# Designing a minibinder against a B box-type domain-containing protein

The target is a B box-type domain-containing protein from Thermoprotei.

Target sequence: MEYLGKCEICGKENVELYKCRVCGRRVCREHFRWDKGICVTCEETMCEVCGRKLAVGYCARCGRLVCEDCSVERGPALLCIDCYRKLGTTP

Starting binder: SKRKRLIDQNIYRIIRSLLEMKEGIDEKDLKRIKRMVRQIEVMKNVFAGISKGEDLREVLRREIKRKIEELLELFEKNGLSVEEVKRVFGIN

The two are predicted to dock like this:
């Protein structure tokens, strides 16, 4: 807040702007998720394990979006850290 | 619930193969290219899954385009074929 300008997502001018903590874009209230401090495009592509970094893929087993930190490469696929651990305990 | 897909990261695999054939790529740029390709592929999959909310679809389309443009700049900087990136991502 406290910055009036042009929303970098929708182009609306003379509105209050909020800075996304992930991508740094300044966006209007309609495109900013107040509770998470991120813009809508980052929310749609956010890691579902940690909620802090953008995803680099989907877990091949559970389908969650996962970032580099919350995933393990297994051949051509990614597994989230939770699914990867389960493979180590499967008889 | 999100749609579970047995999705091969086909774009990432193609790009990684191209990167492995090229020598002399800056290591920081190589890591960034790999990450950006994966992120773009995720964004395209999310875009394909949006059936309503046309404002969000347009926003994602613009963001995907912007990210691809950044990727092309990294390819040019490192002497890599921009045409292969365009072909893989379906840009004419």
């Amino acid at each position: 807040m406290e910055y009036l300008g042009k929303c970098e997502i929708c182009g609306k001018e003379n509105v209050e702007l909020y800075k996304c903590r992930v991508c740094g874009r300044r966006v209007c209230r309609e495109h900013f998720r107040w509770d998470k401090g991120i813009c809508v495009t980052c929310e749609e592509t956010m890691c579902e394990v940690c909620g802090r970094k953008l995803a680099v893929g989907y877990c091949a087993r559970c389908g969650r979006l996962v970032c580099e930190d919350c995933s393990v490469e297994r051949g051509p696929a990614l597994l989230c850290i939770d699914c990867y651990r389960k493979l180590g305990t499967t008889p | 619930s999100k749609r579970k897909r047995l999705i091969d990261q086909n774009i990432y695999r193609i790009i990684r193969s191209l990167l492995e054939m090229k020598e002399g790529i800056d290591e920081k740029d190589l890591k960034r290219i790999k990450r950006m390709v994966r992120q773009i592929e995720v964004m395209k999959n999310v875009f394909a899954g949006i059936s309503k909310g046309e404002d969000l679809r347009e926003v994602l389309r613009r963001e995907i385009k912007r990210k691809i443009e950044e990727l092309l700049e990294l390819f040019e900087k490192n002497g890599l074929s921009v045409e292969e990136v365009k072909r893989v991502f379906g840009i004419n």

All structures and binding outcomes here are computed predictions, and none has been measured in an experiment.

## Round 1: V59M

Problem: V59, in the binder's third helix, rests against target I9 and T41. Where does V59M stand in predicted binding relative to the running best, for now the starting design?

Solution: About level, so valine stays. Methionine also reaches target E8 and R25, but binder R38 loses target L78 and binder L60 loses T41. Gains and losses may simply cancel.

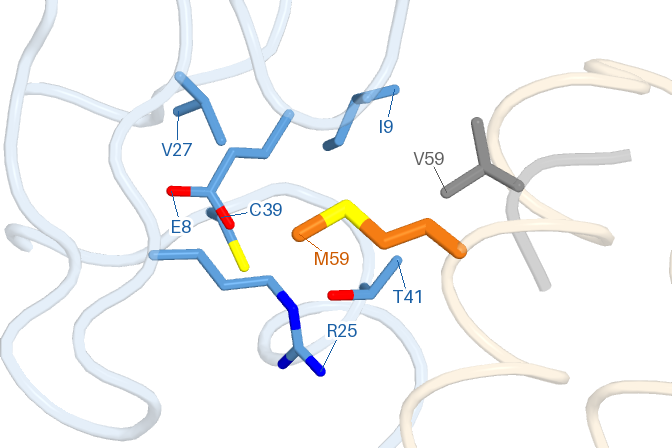
V59M, with the old side chain in gray, the new one in orange, and target residues including E8, I9, R25 and T41 in blue. Only one of the repeated predictions is pictured each time, with dashes for its possible hydrogen bonds; the text counts only contacts that most of the models share.

## Round 2: R38N

Problem: R38, in the binder's second helix, lies against target V56, E73 and L78 and forms a salt bridge with E73. Is R38N likely to reinforce the interaction?

Solution: No, it is predicted to undermine it, and arginine stays. The binder can no longer be placed reliably on the target. Short, neutral asparagine probably supplies neither the reach nor the charge this site needs.

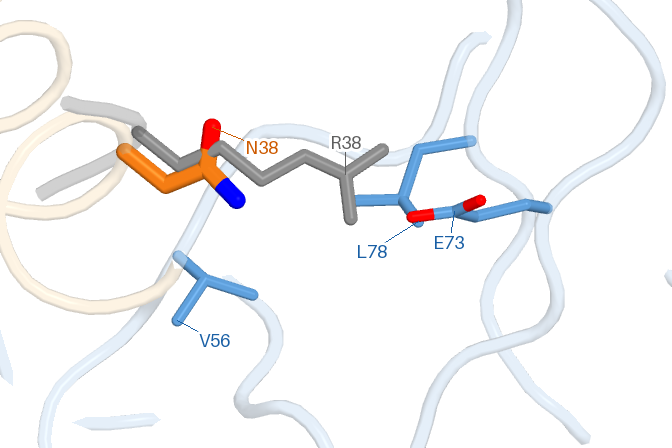
R38N beside target V56, E73 and L78.

## Round 3: L6V

Problem: L6 sits in a binder loop and makes no lasting contact with the target. If you tried L6V, what would you anticipate?

Solution: Essentially no change in predicted binding, so leucine stays. Valine finds no regular partner either, which may be why the swap matters little.

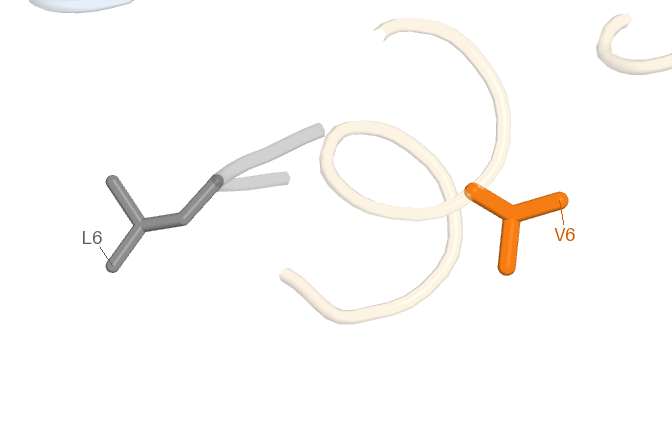
L6V, with the old binder superimposed on the new pose.

## Round 4: N45L

Problem: N45, in the binder's second helix, leans on target Y58. With N45L, is binding tightened or loosened?

Solution: Loosened, by the look of the prediction, and the change is dropped. Leucine still meets Y58, but the binder shifts and its L60 leaves target T41. A greasier side chain beside the tyrosine may come at the cost of the wider fit.

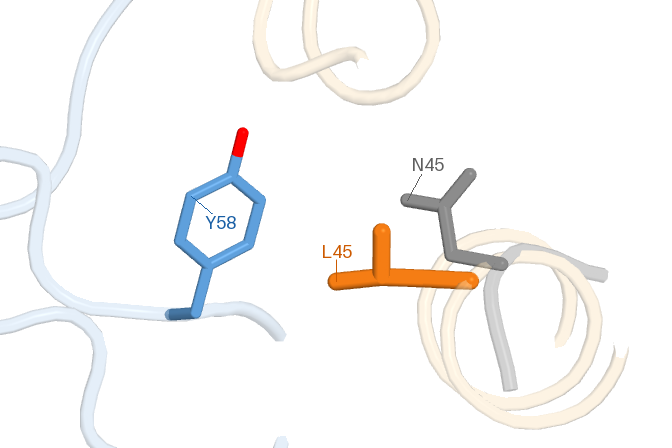
N45L beside target Y58.

## Round 5: V59L

Problem: Binder V59 still touches target I9 and T41. Where does V59L stand relative to the running best?

Solution: Far ahead in predicted binding, and it becomes the running best. Leucine nestles against target I9, C10 and H31. The pose shifts, bringing binder Q39 onto target L54, binder M43 onto target T45 and binder L56 onto target V40. The gain may owe more to this resettling of both helices than to leucine's extra carbon itself.

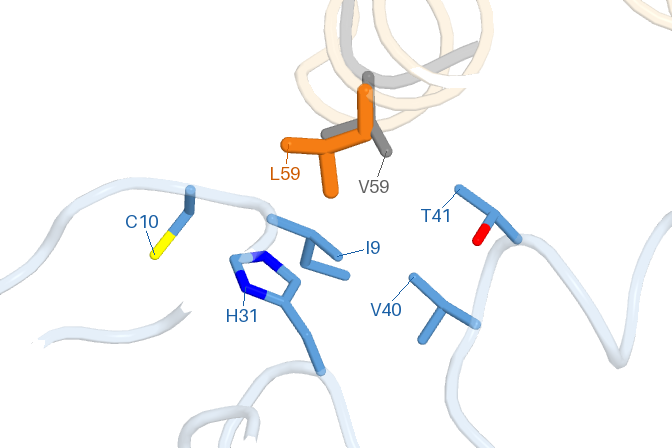
V59L among target I9, C10, H31, V40 and T41.

## Round 6: R38M

Problem: Binder R38 lies along target V56 and L78 and pairs with E73. Is R38M likely to reinforce the interaction?

Solution: No, it is predicted to undermine it badly, so arginine stays. Of those partners, methionine keeps only V56. It is long but uncharged, so together with R38N this suggests that the position needs a positive charge that can reach target E73.

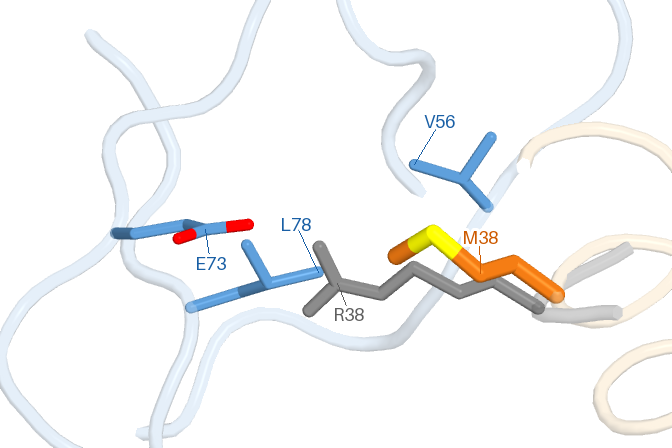
R38M beside target V56, E73 and L78.

## Round 7: K67R

Problem: K67, in the binder's third helix, just grazes target L54. What outcome would you anticipate from K67R?

Solution: A predicted improvement, making V59L/K67R the running best. Arginine sits near target R25, a pairing of like charges that would ordinarily repel. However, binder E70 now forms a salt bridge with R25, and binder E63 settles against it. The benefit is plausibly indirect, coming through these acidic neighbors.

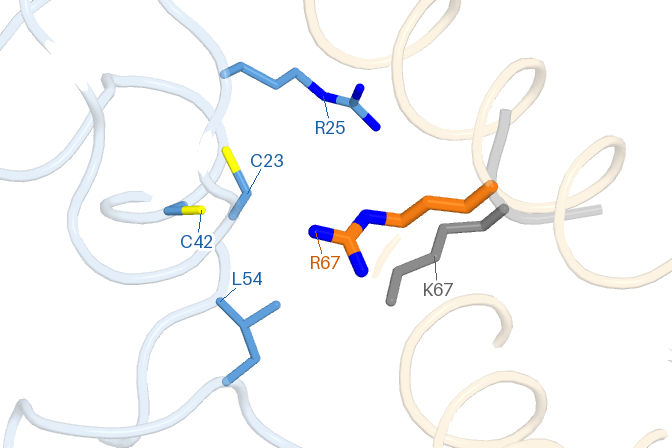
K67R among target C23, R25, C42 and L54.

## Round 8: R67F

Problem: Binder R67 holds its positive charge close to that of target R25. With R67F, is binding tightened or loosened?

Solution: Greatly loosened in the prediction, so arginine stays. Phenylalanine rests on target L54, while binder Q39 loses its place there. Target R25 also loses its packing with binder E63 and its salt bridge with binder E70. These losses seem to outweigh any relief from repulsion.

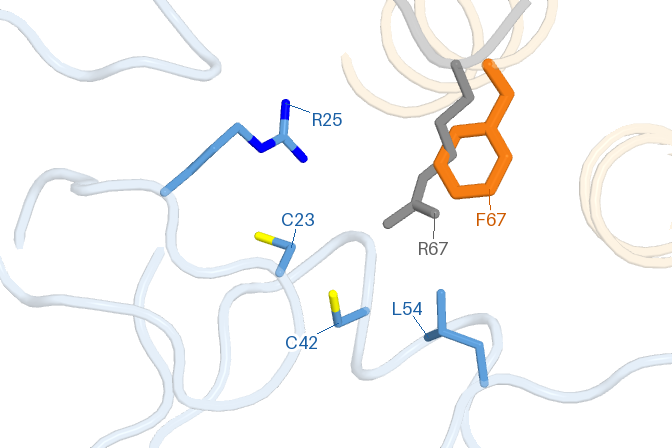
R67F among target C23, R25, C42 and L54.

## Round 9: V42F

Problem: V42, in the binder's second helix, fits against target A55, V56 and G57. Where does V42F stand relative to the running best?

Solution: Far behind in predicted binding, and valine stays. No dependable bound arrangement emerges. Alanine and glycine let a helix come close to the target's backbone, probably leaving no room for a phenyl ring.

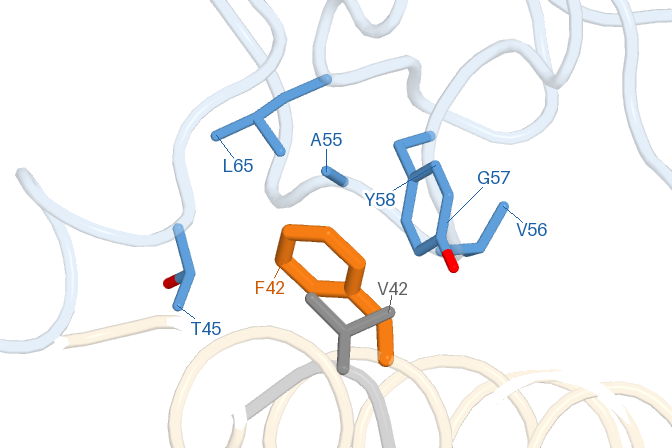
V42F with target residues including A55, V56, G57 and Y58.

## Round 10: M43R

Problem: M43, in the binder's second helix, touches target T45. Is M43R likely to reinforce the interaction?

Solution: No, the modelled interaction is undermined, so methionine stays. Arginine touches T45 too, and the contacts do not explain the decline. One possibility is the cost of partly shielding a charge from water.

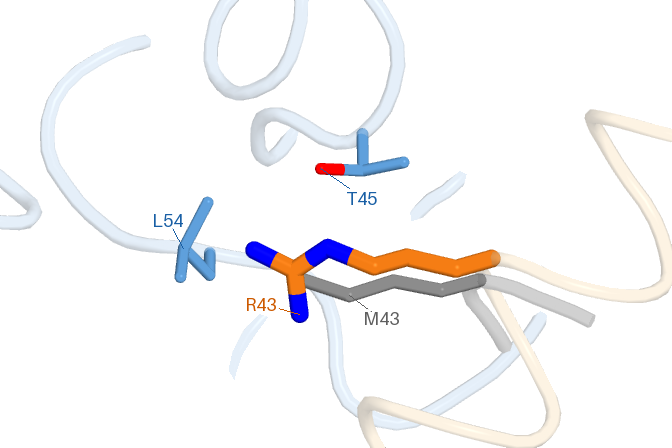
M43R beside target T45 and L54.

## Round 11: L59V

Problem: Binder L59 sits against target I9, C10 and H31. If you restored valine with L59V, keeping R67 in the binder, what would you anticipate?

Solution: Essentially no change in computed binding, and leucine is retained. Valine loses C10 but touches I9 and H31, the latter a contact it lacked at the start. Perhaps the improved fit no longer depends on leucine once R67 is present. A change's value can depend on the sequence around it.

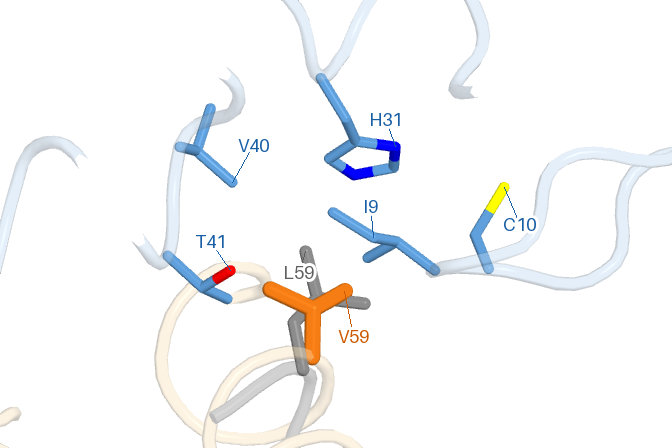
L59V among target I9, C10, H31, V40 and T41.

## Round 12: L60V

Problem: L60, in the binder's third helix, rests on target T41. With L60V, is binding tightened or loosened?

Solution: Seemingly neither, as modelled, so leucine stays. Valine only brushes target T41 and E44, while binder V42 picks up target T45. Either that compensates, or close packing at position 60 contributes little.

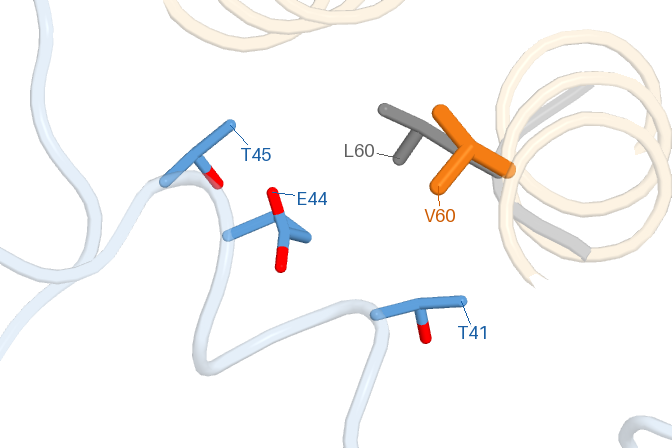
L60V beside target T41, E44 and T45.

## Round 13: L60F

Problem: Binder L60 again starts out against target T41. Where does L60F stand relative to the running best?

Solution: Behind it in predicted binding, and the change is dropped. Phenylalanine spreads across target T41, E44 and T45. The ring may crowd these polar residues or screen them from water, so touching more of the target need not help.

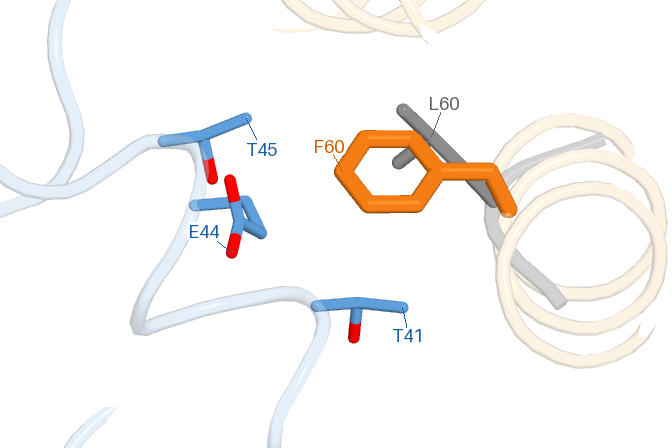
L60F beside target T41, E44 and T45.

## Round 14: Q39L

Problem: Q39, in the binder's second helix, lies against target L54. Is Q39L likely to reinforce the interaction?

Solution: No, it is predicted to weaken it severely, so glutamine stays. Leucine meets target L54 and V56, an apparently good hydrophobic match. Yet binder R35 loses target E68, binder E63 loses target T41, and new contacts appear near the binder's N terminus. The local gain may pull the wider interface out of alignment.

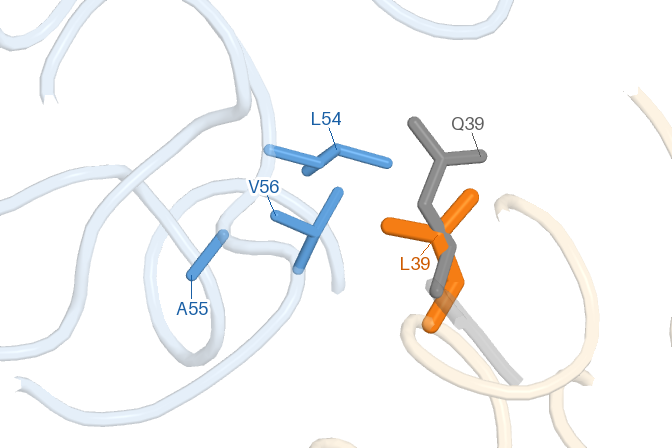
Q39L beside target L54, A55 and V56.

## Round 15: L56D

Problem: L56, in the binder's third helix, sits against target V40 and E44. What outcome would you anticipate from L56D?

Solution: A steep predicted decline, so leucine stays. Aspartate keeps no consistent hold on the target, the pose shifts, and binder L60, E63 and E70 lose contacts farther along the helix. A short acid probably covers V40 poorly and is repelled by E44.

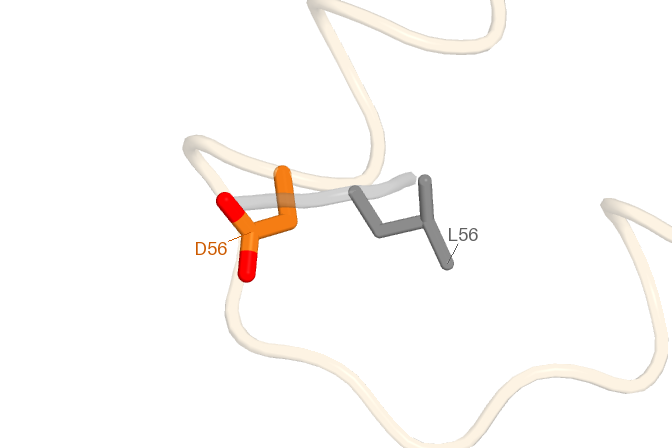
L56D, with the old binder superimposed on the new pose.

## Round 16: R67Y

Problem: Binder R67 remains near the like charge of target R25. With R67Y, is binding tightened or loosened?

Solution: Much loosened, going by the prediction, and arginine stays. Tyrosine only skims target L54. Binder Q39 loses L54, and binder E63 no longer nestles against target R25 and T41. Both aromatic replacements disturb Q39 and E63, suggesting that a ring here unsettles the surrounding interface.

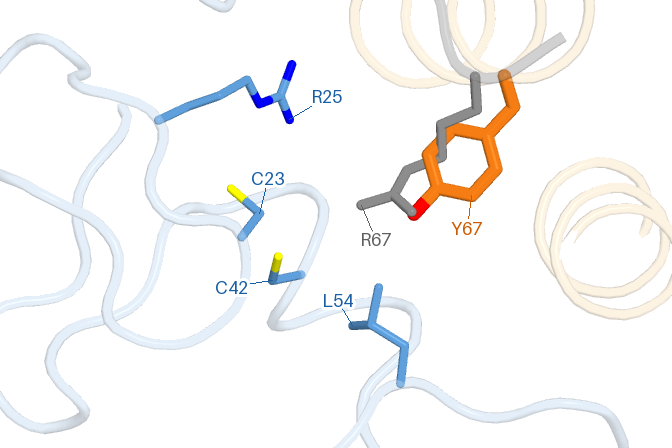
R67Y among target C23, R25, C42 and L54.

## Round 17: L59E

Problem: Binder L59 contacts target I9, C10 and H31. Where does L59E stand relative to the running best?

Solution: Far behind in computed binding, so leucine stays. Glutamate keeps I9 and H31, but binder E70 loses its salt bridge with target R25. Valine touches the same residues in round 11 without a clear penalty, which points to the charge as a poor match for this largely nonpolar patch.

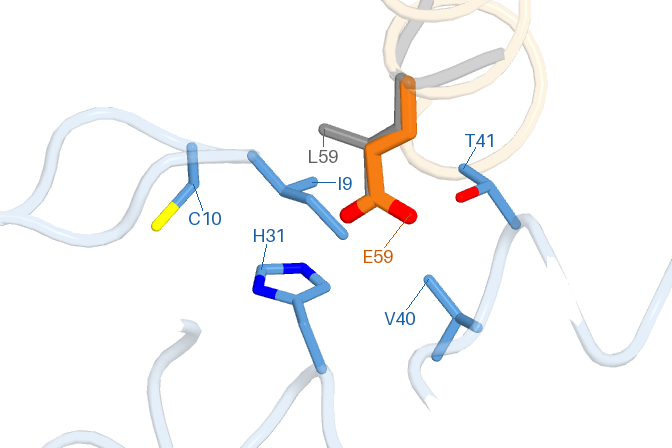
L59E among target I9, C10, H31, V40 and T41.

## Round 18: I7V

Problem: I7, in a binder loop, makes only glancing contact with target Y58 and P76. Is I7V likely to reinforce the interaction?

Solution: No, the predicted interaction is left about as it is, and isoleucine stays. Valine has no persistent target contact, but there is probably little to lose here.

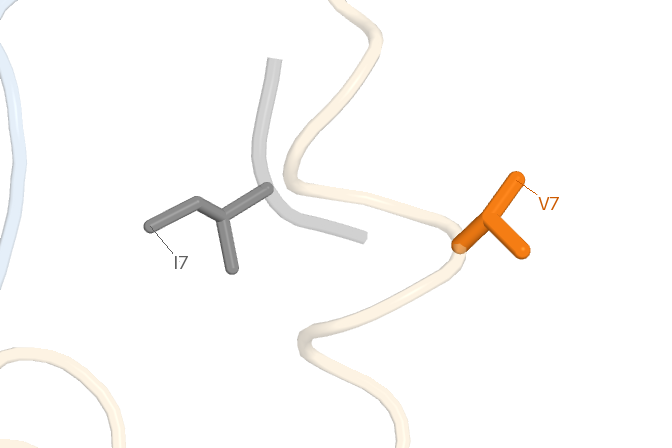
I7V, with the old binder superimposed on the new pose.

## Round 19: Q39S

Problem: Binder Q39 rests on target L54. If you tried Q39S, what would you anticipate?

Solution: A large predicted decline, and glutamine stays. The binder's placement becomes too uncertain to read contacts from. Serine may be too short to reach L54, and since leucine also fares badly, glutamine's combination of length and a polar tip may be what matters.

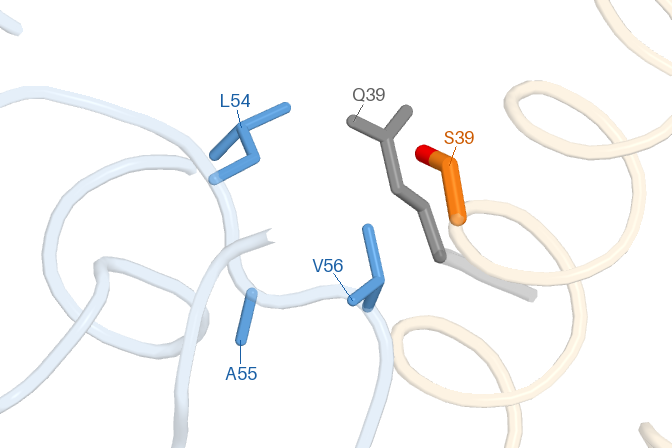
Q39S beside target L54, A55 and V56.

## The final design: V59L/K67R

The best design overall carries V59L/K67R. It is predicted to bind far better than the starting design, with a confidently modelled interface.

Final binder: SKRKRLIDQNIYRIIRSLLEMKEGIDEKDLKRIKRMVRQIEVMKNVFAGISKGEDLRELLRREIKRRIEELLELFEKNGLSVEEVKRVFGIN

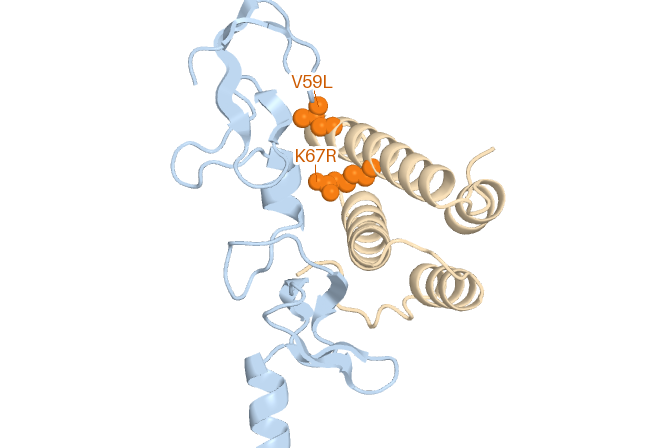
The whole final complex, with the target in pale blue, the binder in pale orange, and the side chains changed by V59L/K67R as orange spheres.

## What this target wants from a binder

The predictions favor an interface carried by the binder's second and third helices. On the second, they favor arginine at 38 to pair with target E73, glutamine at 39 against target L54, and a compact valine at 42 against target A55, V56 and G57. Methionine is preferred to arginine at 43, beside target T45, and asparagine to leucine at 45, beside target Y58.

On the third helix, they favor nonpolar side chains at 56, over target V40, and at 59, against target I9 and H31. Leucine suits both, although valine does about as well at 59 once the binder has R67. Position 60 accepts leucine or valine. Arginine is favored at 67, apparently because it helps binder E63 and E70 engage target R25. Trimming binder loop residues 6 or 7 to valine makes little difference.

The predictions argue against aromatic rings at binder positions 42, 60 and 67, acids at 56 and 59, removing the charge at 38, and leucine or serine at 39. Several of these changes add local contacts and still lower predicted binding, so each is best judged by how the whole interface responds.